# A Two-Helix Minibinder on the YhcG N-Terminal Domain: Sixteen Mutation Trials

The surface considered here is a mostly helical face of the target, a YhcG N-terminal domain-containing protein from Bacteroidota; the sequence used may be one domain of a longer protein. Target helices supply a nonpolar strip that includes Met33, Val34, Tyr37, Phe88 and Ile111. Beside it lie charged and polar target residues, among them Arg80, Glu81, Arg84 and Gln87. Target loops add Lys75, Gly76, Asp78 and Phe92 at the edges.

The binder is a 63-residue minibinder with two helices, called helix 1 and helix 2 below. Each trial applied one mutation to the current lead, meaning the best design so far. Structures and binding changes alike are computed predictions, not laboratory observations, and whether any of these designs binds in reality is unknown.

Target sequence: MNQIIIHQQFIQDIKTIVNSARGNAYRAINTTMVAAYWHIGQRIVEEEQNGQHRAEYGKYILKELSNALNNEFGKGFDERELSRMRQFYLTFPIRDSLRPELTWTHYRTLIRVENEQAYFYC

Starting binder sequence: SEEEKDEEVKRSFMEFLLRYIRIKDELLSDPNFDEEEYENFKKESDKEFDYYMEKFEEIAKRR

In silico complex, binder last:
């Protein structure tokens, strides 16, 4: 009876290691894109400020940027998407603590410790 | 505490963003791209974006 229980935990521990490694590889690609969203949002806000905060200029730049990005990179950069990137930056504007390397490391840490995450991250 | 709740909202939003970007890329990269599926995905995602924006506005109103 007890030997079956011991072998089950050993096998589960190995399965957890394998699944975590697969999850980390998959998330590494996507966390780079999250950082890109933030930086795109930052640059949009900077451009709006250079346009002297005119509301019509803000709408115009999102439309022109959407056309240019979709032409070069394909679908996925409509005006609503760009507005979300802008809002993402406005929500998390702490510049020095949001460098791409730090942000990527933060997401990697969260992914790696998902099973017992609160204890490791604290 | 209120700070712990706010950090959980931020963490949850980051997890949502990660999922959103992953699924968007999978849909757009699919050789059998389905425009209706992509539009439905965006509509459902808008609800979740709106939820988080409201939460962040609530956080911003607290000092």
């Amino acid at each position: 009876m007890n030997q079956i229980i011991i072998h089950q935990q050993f096998i589960q521990d190995i399965k957890t290691i394998v699944n975590s490694a697969r999850g980390n590889a998959y998330r590494a690609i996507n966390t780079t894109m999250v950082a890109a969203y933030w930086h795109i949002g930052q640059r949009i806000v900077e451009e709006e400020q250079n346009g002297q905060h005119r509301a019509e200029y803000g709408k115009y730049i999102l439309k022109e940027l959407s056309n240019a990005l979709n032409n070069e990179f394909g679908k996925g950069f409509d005006e609503r998407e760009l507005s979300r990137m802008r809002q993402f930056y406005l929500t998390f504007p702490i510049r020095d603590s949001l460098r791409p390397e730090l942000t990527w490391t933060h997401y990697r840490t969260l992914i790696r410790v998902e099973n017992e995450q609160a204890y490791f991250y604290c | 505490s209120e700070e712990e709740k706010d950090e959980e909202v931020k963490r949850s939003f980051m997890e949502f963003l990660l999922r959103y970007i992953r699924i968007k890329d999978e849909l757009l990269s699919d050789p059998n791209f389905d425009e209706e599926e992509y539009e439905n995905f965006k509509k459902e995602s808008d609800k979740e974006f709106d939820y988080y924006m409201e939460k962040f506005e609530e956080i911003a109103k607290r000092r």

## Trial 1: Glu26Asp

Glu26Asp, in helix 1 of the binder, ranked about the same as the starting design, which remained the current lead. The mutation shortens an acidic side chain while keeping its negative charge. Neither version could be placed on the target with any confidence, so no contact of residue 26 can be compared. The contacts therefore offer no explanation for the result, and they say little about what this position does.

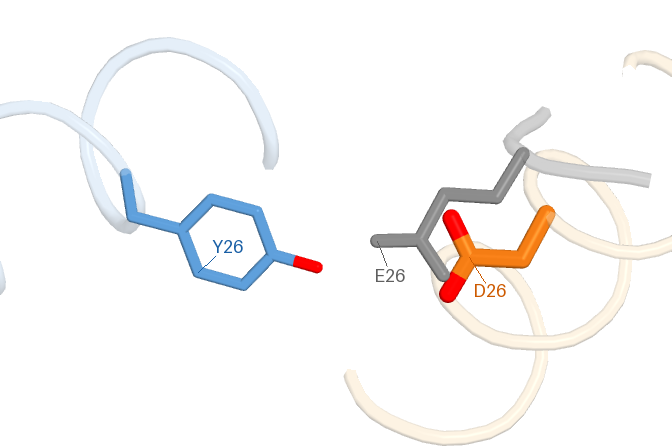
Close-up of the binder mutation Glu26Asp, with the old side chain in gray, the new one in orange and target residue Tyr26 in blue. Throughout, dashed lines are the polar contacts of just the one model drawn; the text goes by what most predictions agree on, which may be fewer bonds.

## Trial 2: Leu17Met

Leu17Met, in helix 1, ranked far better than the starting design and became the current lead. With leucine at this position the placement of the binder was unreliable; with methionine the model settled on a confident one, in which binder Met17 rested against target Tyr37 and Phe88. Both are aromatic residues on the target's helical face. Methionine is longer and more flexible than leucine, which may have helped it fit between them. Because the earlier placement was uncertain, the old contacts cannot be set against the new ones. Met17 was carried forward.

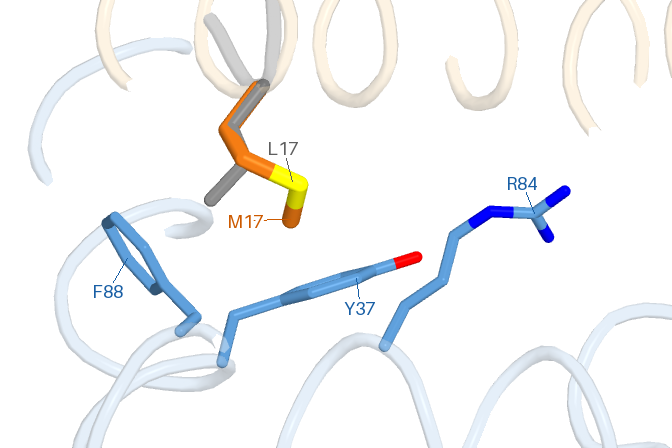
Close-up of the binder mutation Leu17Met, with the old binder laid onto the new pose and target residues Tyr37, Arg84 and Phe88 shown.

## Trial 3: Lys10Phe

Lys10Phe, near the start of helix 1, made the modelled interaction weaker, and the Leu17Met design stayed the current lead. Binder Lys10 had lain against target Phe92 and formed a hydrogen bond to target Tyr121. The new phenylalanine kept the contact with Phe92 but lost the hydrogen bond. The binder also shifted on the surface, and binder Phe13 gave up its contact with target Gln87. A likely reason is that phenylalanine has no charged or polar end to replace that of lysine, though the shift may have contributed as well.

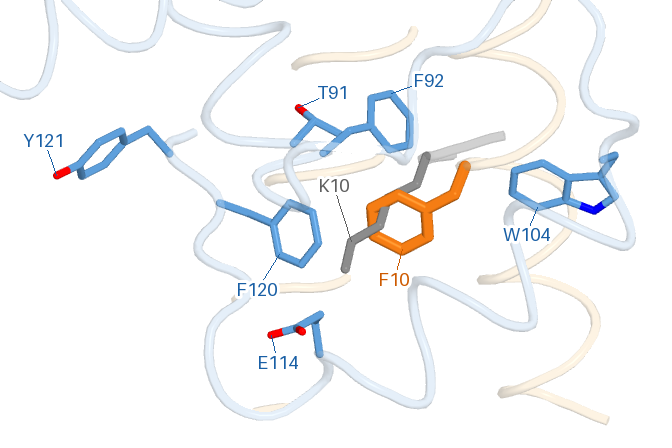
Close-up of the binder mutation Lys10Phe, with target residues Thr91, Phe92, Trp104, Glu114, Phe120 and Tyr121 shown.

## Trial 4: Asp50Trp

Asp50Trp, in helix 2, ranked far worse, so the current lead was unchanged. Binder Asp50 had formed a salt bridge with target Arg80. Tryptophan, large and uncharged, lay against target Gln87 instead, and the whole binder moved. Binder Met17 gained a contact with target Val34, and binder Leu18 gained contacts with target Asn30 and Thr31. In exchange, binder Phe13 lost Gln87 and Thr91, and binder Met14 lost Phe88. The loss of a negative charge opposite Arg80 probably mattered, but the movement of the binder prevents a clean assignment.

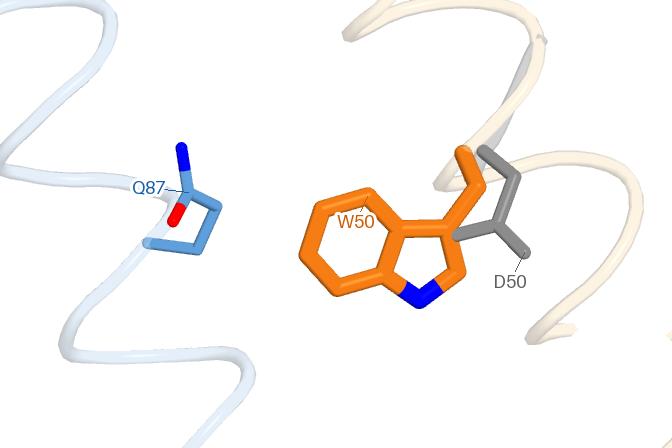
Close-up of the binder mutation Asp50Trp, with the old binder laid onto the new pose and target residue Gln87 shown.

## Trial 5: Leu28Phe

Leu28Phe, at the end of helix 1, gave a stronger modelled interaction than the current lead and replaced it. Binder Leu28 had touched only target Lys75, in a loop at the edge of the site. Phenylalanine kept that contact and added target Gly76. Its larger nonpolar surface plausibly covered more of the loop. One change elsewhere was unfavorable on its face: binder Lys42 now sat near target Arg84, placing two positive charges close together. The design ranked better even so, and Phe28 was carried forward with Met17.

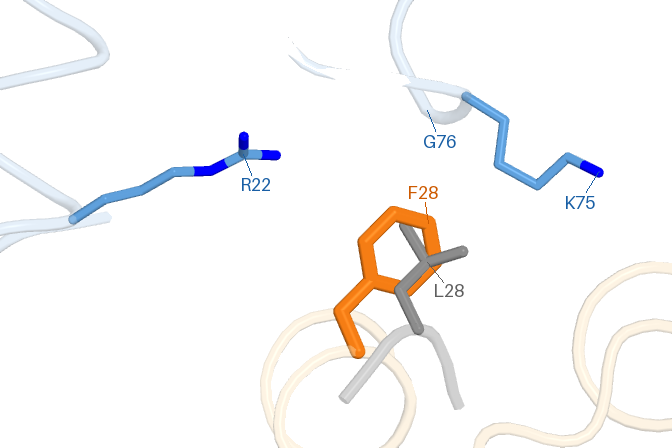
Close-up of the binder mutation Leu28Phe, with target residues Arg22, Lys75 and Gly76 shown.

## Trial 6: Lys10Leu

Lys10Leu returned to position 10 in helix 1 and ranked worse than the current lead, which was kept. In that lead, binder Lys10 lay along target Thr91 and Phe92. Leucine made only light contact with those two residues and with target Trp104. The crowding of binder Lys42 against target Arg84 also disappeared, yet this relief did not lift the ranking. Leucine is shorter than lysine and carries no charge. Since the bulkier phenylalanine had also ranked worse here, the missing charged end is the more likely common reason.

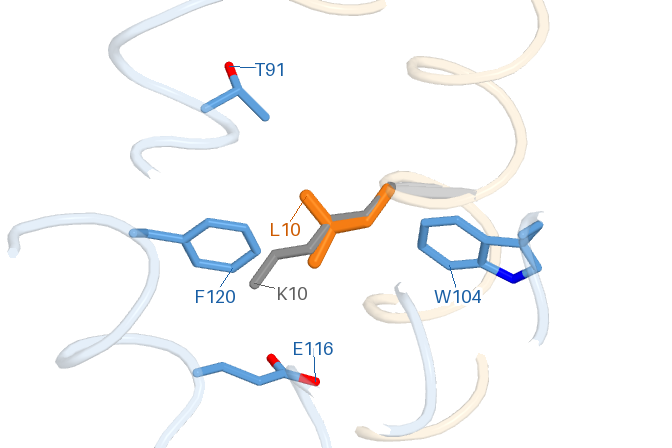
Close-up of the binder mutation Lys10Leu, with the old binder laid onto the new pose and target residues Thr91, Trp104, Glu116 and Phe120 shown.

## Trial 7: Ile21Val

Ile21Val, in helix 1, weakened the modelled interaction, leaving the current lead in place. Binder Ile21 sat against target Met33, Val34 and Tyr37, a largely nonpolar patch, and valine touched the same three residues. Again the like charges of binder Lys42 and target Arg84 were no longer close, without any benefit to the ranking. Valine is smaller than isoleucine by one carbon, so it may have filled the patch less completely even though the list of contacts did not change.

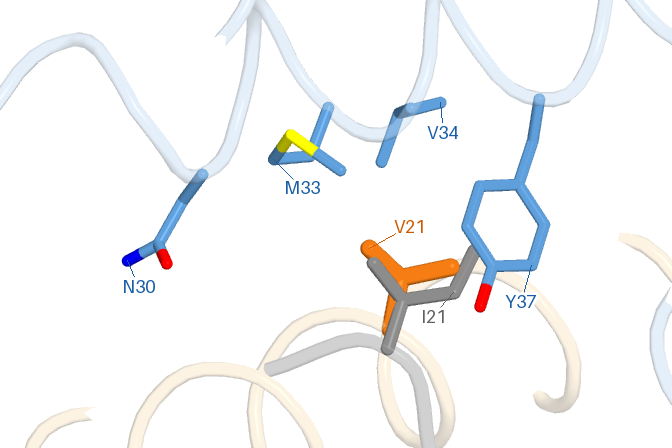
Close-up of the binder mutation Ile21Val, with target residues Asn30, Met33, Val34 and Tyr37 shown.

## Trial 8: Phe13Ser

Phe13Ser, in helix 1, ranked far lower than the current lead, which was retained. Binder Phe13 had been in contact with target Gln87, Thr91 and Phe92. With serine, the model no longer found a placement it could support, so there are no new contacts to describe. Serine is small and polar and cannot supply the broad aromatic surface of phenylalanine, which is probably why the predicted interface did not hold.

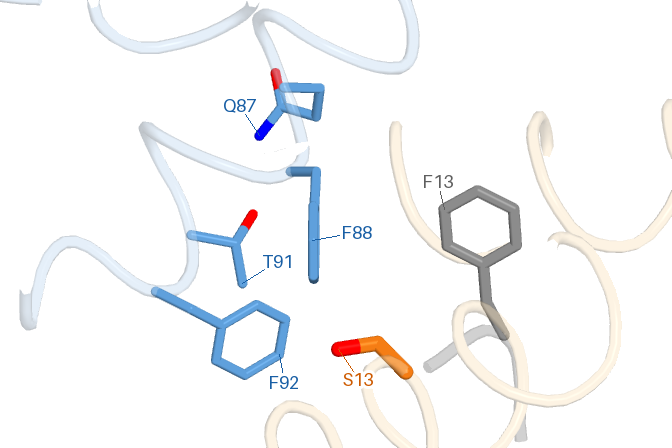
Close-up of the binder mutation Phe13Ser, with target residues Gln87, Phe88, Thr91 and Phe92 shown.

## Trial 9: Phe56Tyr

Phe56Tyr, in helix 2, ranked worse, and the current lead carried on. The mutation adds one hydroxyl group to the ring. Binder residue 56 touched target Gln87 and Thr91 both before and after. Elsewhere, binder Glu39 even gained a salt bridge with target Lys75. Nothing in these contacts accounts for the lower ranking, and the extra salt bridge evidently did not outweigh whatever was lost.

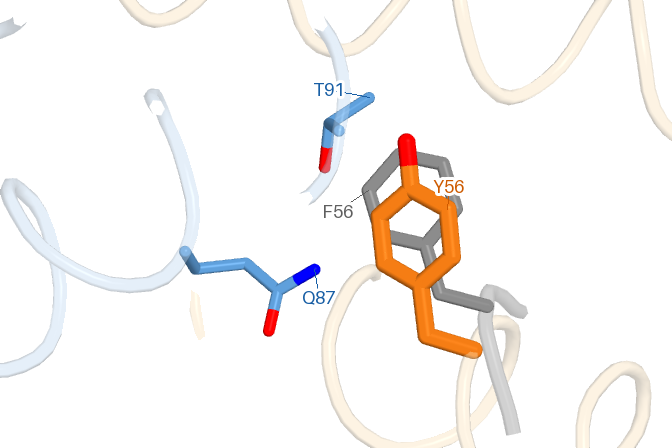
Close-up of the binder mutation Phe56Tyr, with target residues Gln87 and Thr91 shown.

## Trial 10: Ile21Gln

Ile21Gln, at the helix 1 position already tested with valine, ranked far worse than the current lead, which did not change. The isoleucine contacts with target Met33, Val34 and Tyr37 could not be followed into the new design, because its placement was not reliable. Glutamine puts a polar group where the binder had presented a purely nonpolar side chain to a mostly nonpolar patch, and this mismatch is a reasonable explanation.

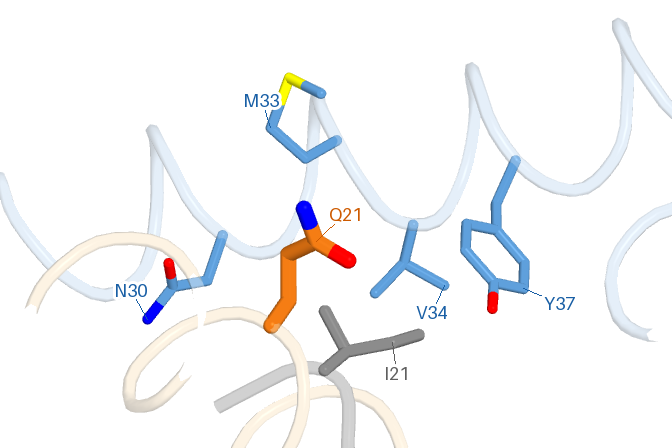
Close-up of the binder mutation Ile21Gln, with target residues Asn30, Met33, Val34 and Tyr37 shown.

## Trial 11: Tyr20Arg

Tyr20Arg, in helix 1, made the modelled interaction far weaker, and the current lead was kept. Binder Tyr20 had rested against target Tyr37, Glu81 and Arg84, with hydrogen bonds to Glu81 and Arg84. No dependable placement was found with arginine. Arginine could in principle pair with Glu81, but it also brings a positive charge toward Arg84 and lacks an aromatic ring. Either feature may have contributed.

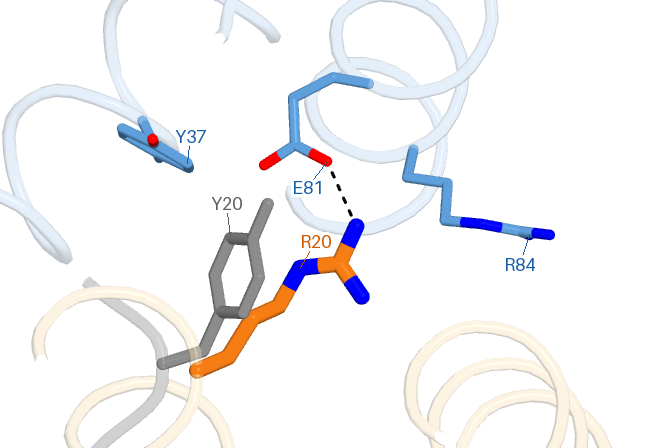
Close-up of the binder mutation Tyr20Arg, with target residues Tyr37, Glu81 and Arg84 shown.

## Trial 12: Asp46Leu

Asp46Leu, in helix 2, ranked far worse, so the current lead stood. Binder Asp46 had formed salt bridges with target Arg80 and Arg84 and had also lain against Arg80. With leucine, confidence in the placement was lost. Leucine is similar in size but has no charge, so it could not answer the two target arginines. That loss is the likely reason for the fall.

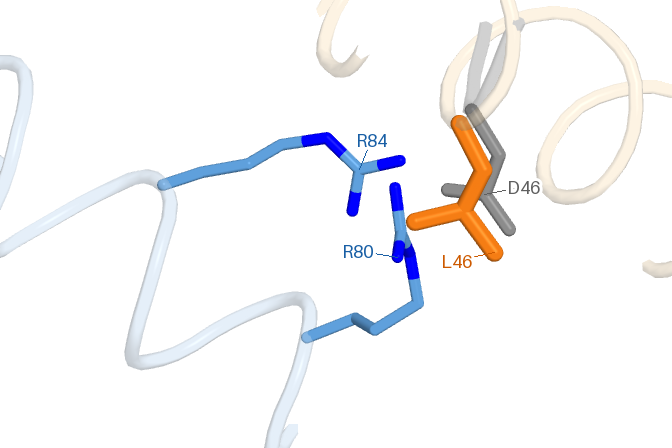
Close-up of the binder mutation Asp46Leu, with the variant laid onto the earlier design's pose and target residues Arg80 and Arg84 shown.

## Trial 13: Glu7Tyr

Glu7Tyr, near the start of helix 1, ranked worse than the current lead, which was retained. Residue 7 of the binder made no lasting contact with the target as glutamate or as tyrosine. The only recorded change lay elsewhere: binder Lys42 no longer crowded target Arg84, which would not be expected to do harm. The contacts leave this result unexplained.

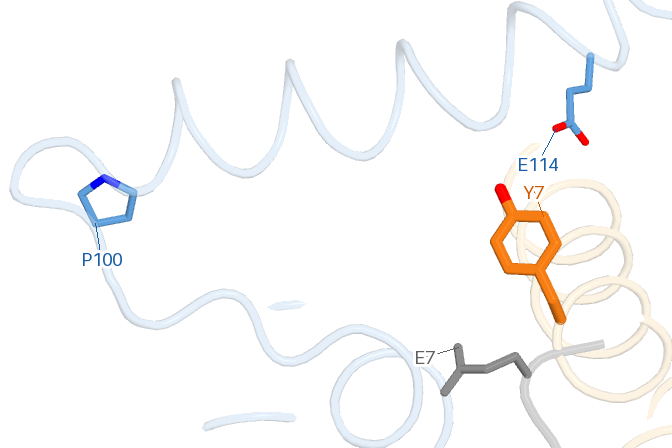
Close-up of the binder mutation Glu7Tyr, with target residues Pro100 and Glu114 shown.

## Trial 14: Phe28Tyr

Phe28Tyr, at the end of helix 1, ranked far lower, and the current lead kept its phenylalanine. Tyrosine gained a hydrogen bond to the backbone of target Lys75 and stayed against that residue, but it lost the contact with target Gly76. Binder Lys24 lost its contact with Gly76 too. The new hydrogen bond apparently did not make up for the reduced packing around this glycine.

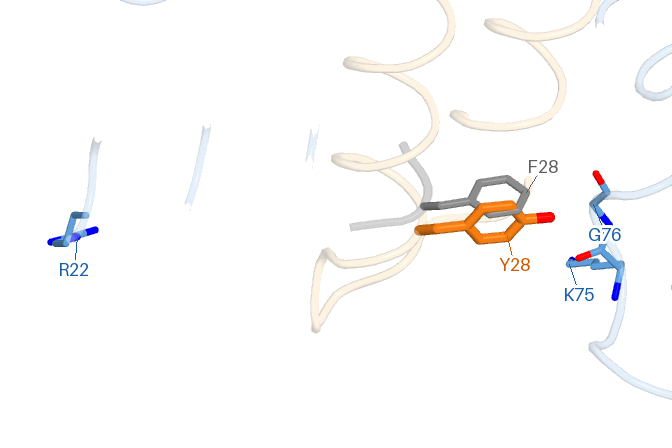
Close-up of the binder mutation Phe28Tyr, with target residues Arg22, Lys75 and Gly76 shown.

## Trial 15: Tyr20His

Tyr20His, in helix 1, ranked better than the current lead and took its place. Histidine kept the hydrogen bonds to target Glu81 and Arg84 and stayed packed against both, while giving up the contact with target Tyr37. Around it, binder Phe16 gained target Arg84, binder Asp25 gained target Ile29, and binder Lys42 moved away from Arg84. A smaller aromatic ring that keeps both polar contacts may suit this spot, though the surrounding changes could also have helped. His20 joined Met17 and Phe28 in the design carried forward.

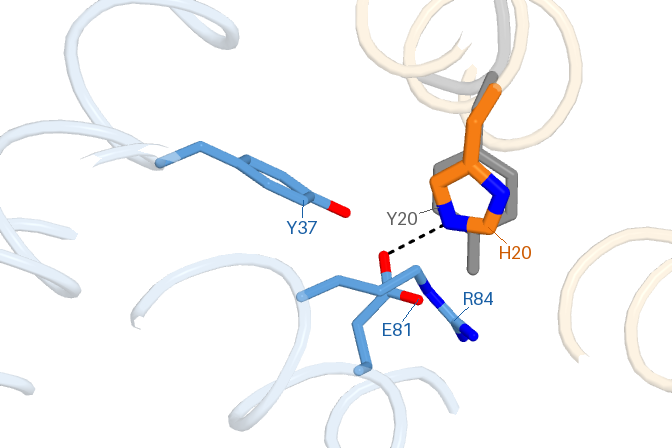
Close-up of the binder mutation Tyr20His, with target residues Tyr37, Glu81 and Arg84 shown.

## Trial 16: Ile21Gln

Ile21Gln, now tested beside His20, again ranked far worse, and the current lead was unchanged. This time the placement held. Glutamine touched target Met33, Val34 and Tyr37, as isoleucine had, and added a hydrogen bond to Tyr37. Binder Tyr38 also gained target Lys75. Against this, binder Phe13 lost Phe92, Met17 lost Tyr37, and His20 lost its packing on Arg84. The polar side chain probably remained a poor match for the nonpolar patch, even with a hydrogen bond available.

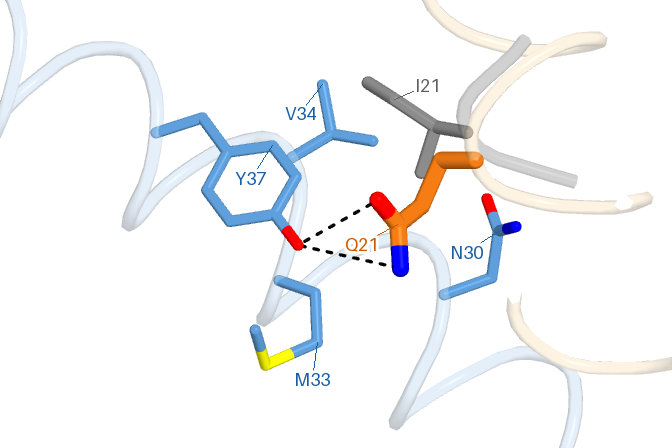
Close-up of the binder mutation Ile21Gln in the later design, with target residues Asn30, Met33, Val34 and Tyr37 shown.

## The Final Design

The best design overall was the one from trial 15, carrying Leu17Met, Leu28Phe and Tyr20His. It ranked far better than the starting design, and its placement on the target was predicted with confidence.

Final binder sequence: SEEEKDEEVKRSFMEFMLRHIRIKDELFSDPNFDEEEYENFKKESDKEFDYYMEKFEEIAKRR

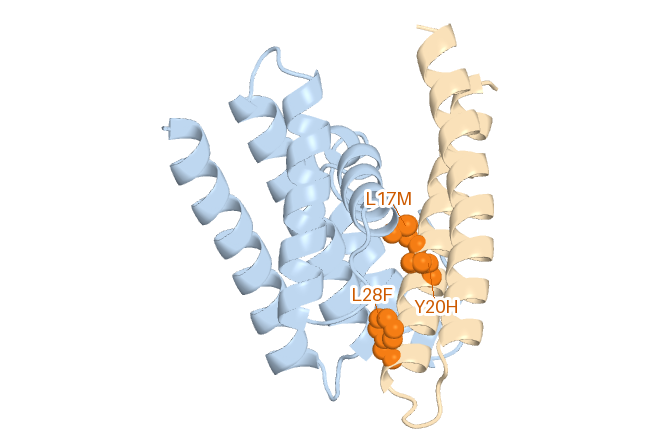
The whole final complex, with the target in pale blue, the binder in pale orange and the side chains that differ from the start as orange spheres.

## What This Target Wants from a Binder

The predictions favor a nonpolar ridge along helix 1, flanked by well-placed charges. At the center, binder position 21 favors isoleucine against target Met33, Val34 and Tyr37: valine ranked worse, and glutamine far worse in two different designs. Position 17 favors methionine over leucine, near target Tyr37, Arg84 and Phe88. Position 13 favors a large aromatic side chain over serine, facing Gln87, Phe88, Thr91 and Phe92.

At the loop edge, position 28 favors phenylalanine, which covers target Lys75 and Gly76. Leucine ranked lower there, and tyrosine much lower despite its added hydrogen bond. Position 56, in helix 2, likewise favors phenylalanine over tyrosine beside Gln87 and Thr91, for reasons the contacts do not show.

Polar positions need the right charge or hydrogen bonding. Target Arg80 and Arg84 call for acids in helix 2: aspartate at position 46 pairs with both, and aspartate at position 50 pairs with Arg80. Replacing either with a large or nonpolar uncharged residue ranked far worse, although the shifted binder blurs the lesson at position 50. Position 20 favors an aromatic ring that can hydrogen-bond to Glu81 and Arg84, with histidine ahead of tyrosine and arginine far behind. Position 10 favors lysine over phenylalanine or leucine near Thr91 and Phe92.

The final model also shows salt bridges from binder Lys24 to target Glu81, Glu35 to Lys75, and Lys42 to Asp78. These were never tested by mutation, so keeping them is a sensible default, not a demonstrated need.

The main things to avoid are polar side chains in the patch around Met33, Val34 and Tyr37, small ones at position 13, and the loss of acids facing the arginines. An added hydrogen bond or salt bridge is not a reliable gain by itself, since three variants acquired one and still ranked lower. Positions without target contact also deserve care: Glu7Tyr ranked worse although residue 7 touched nothing on the target.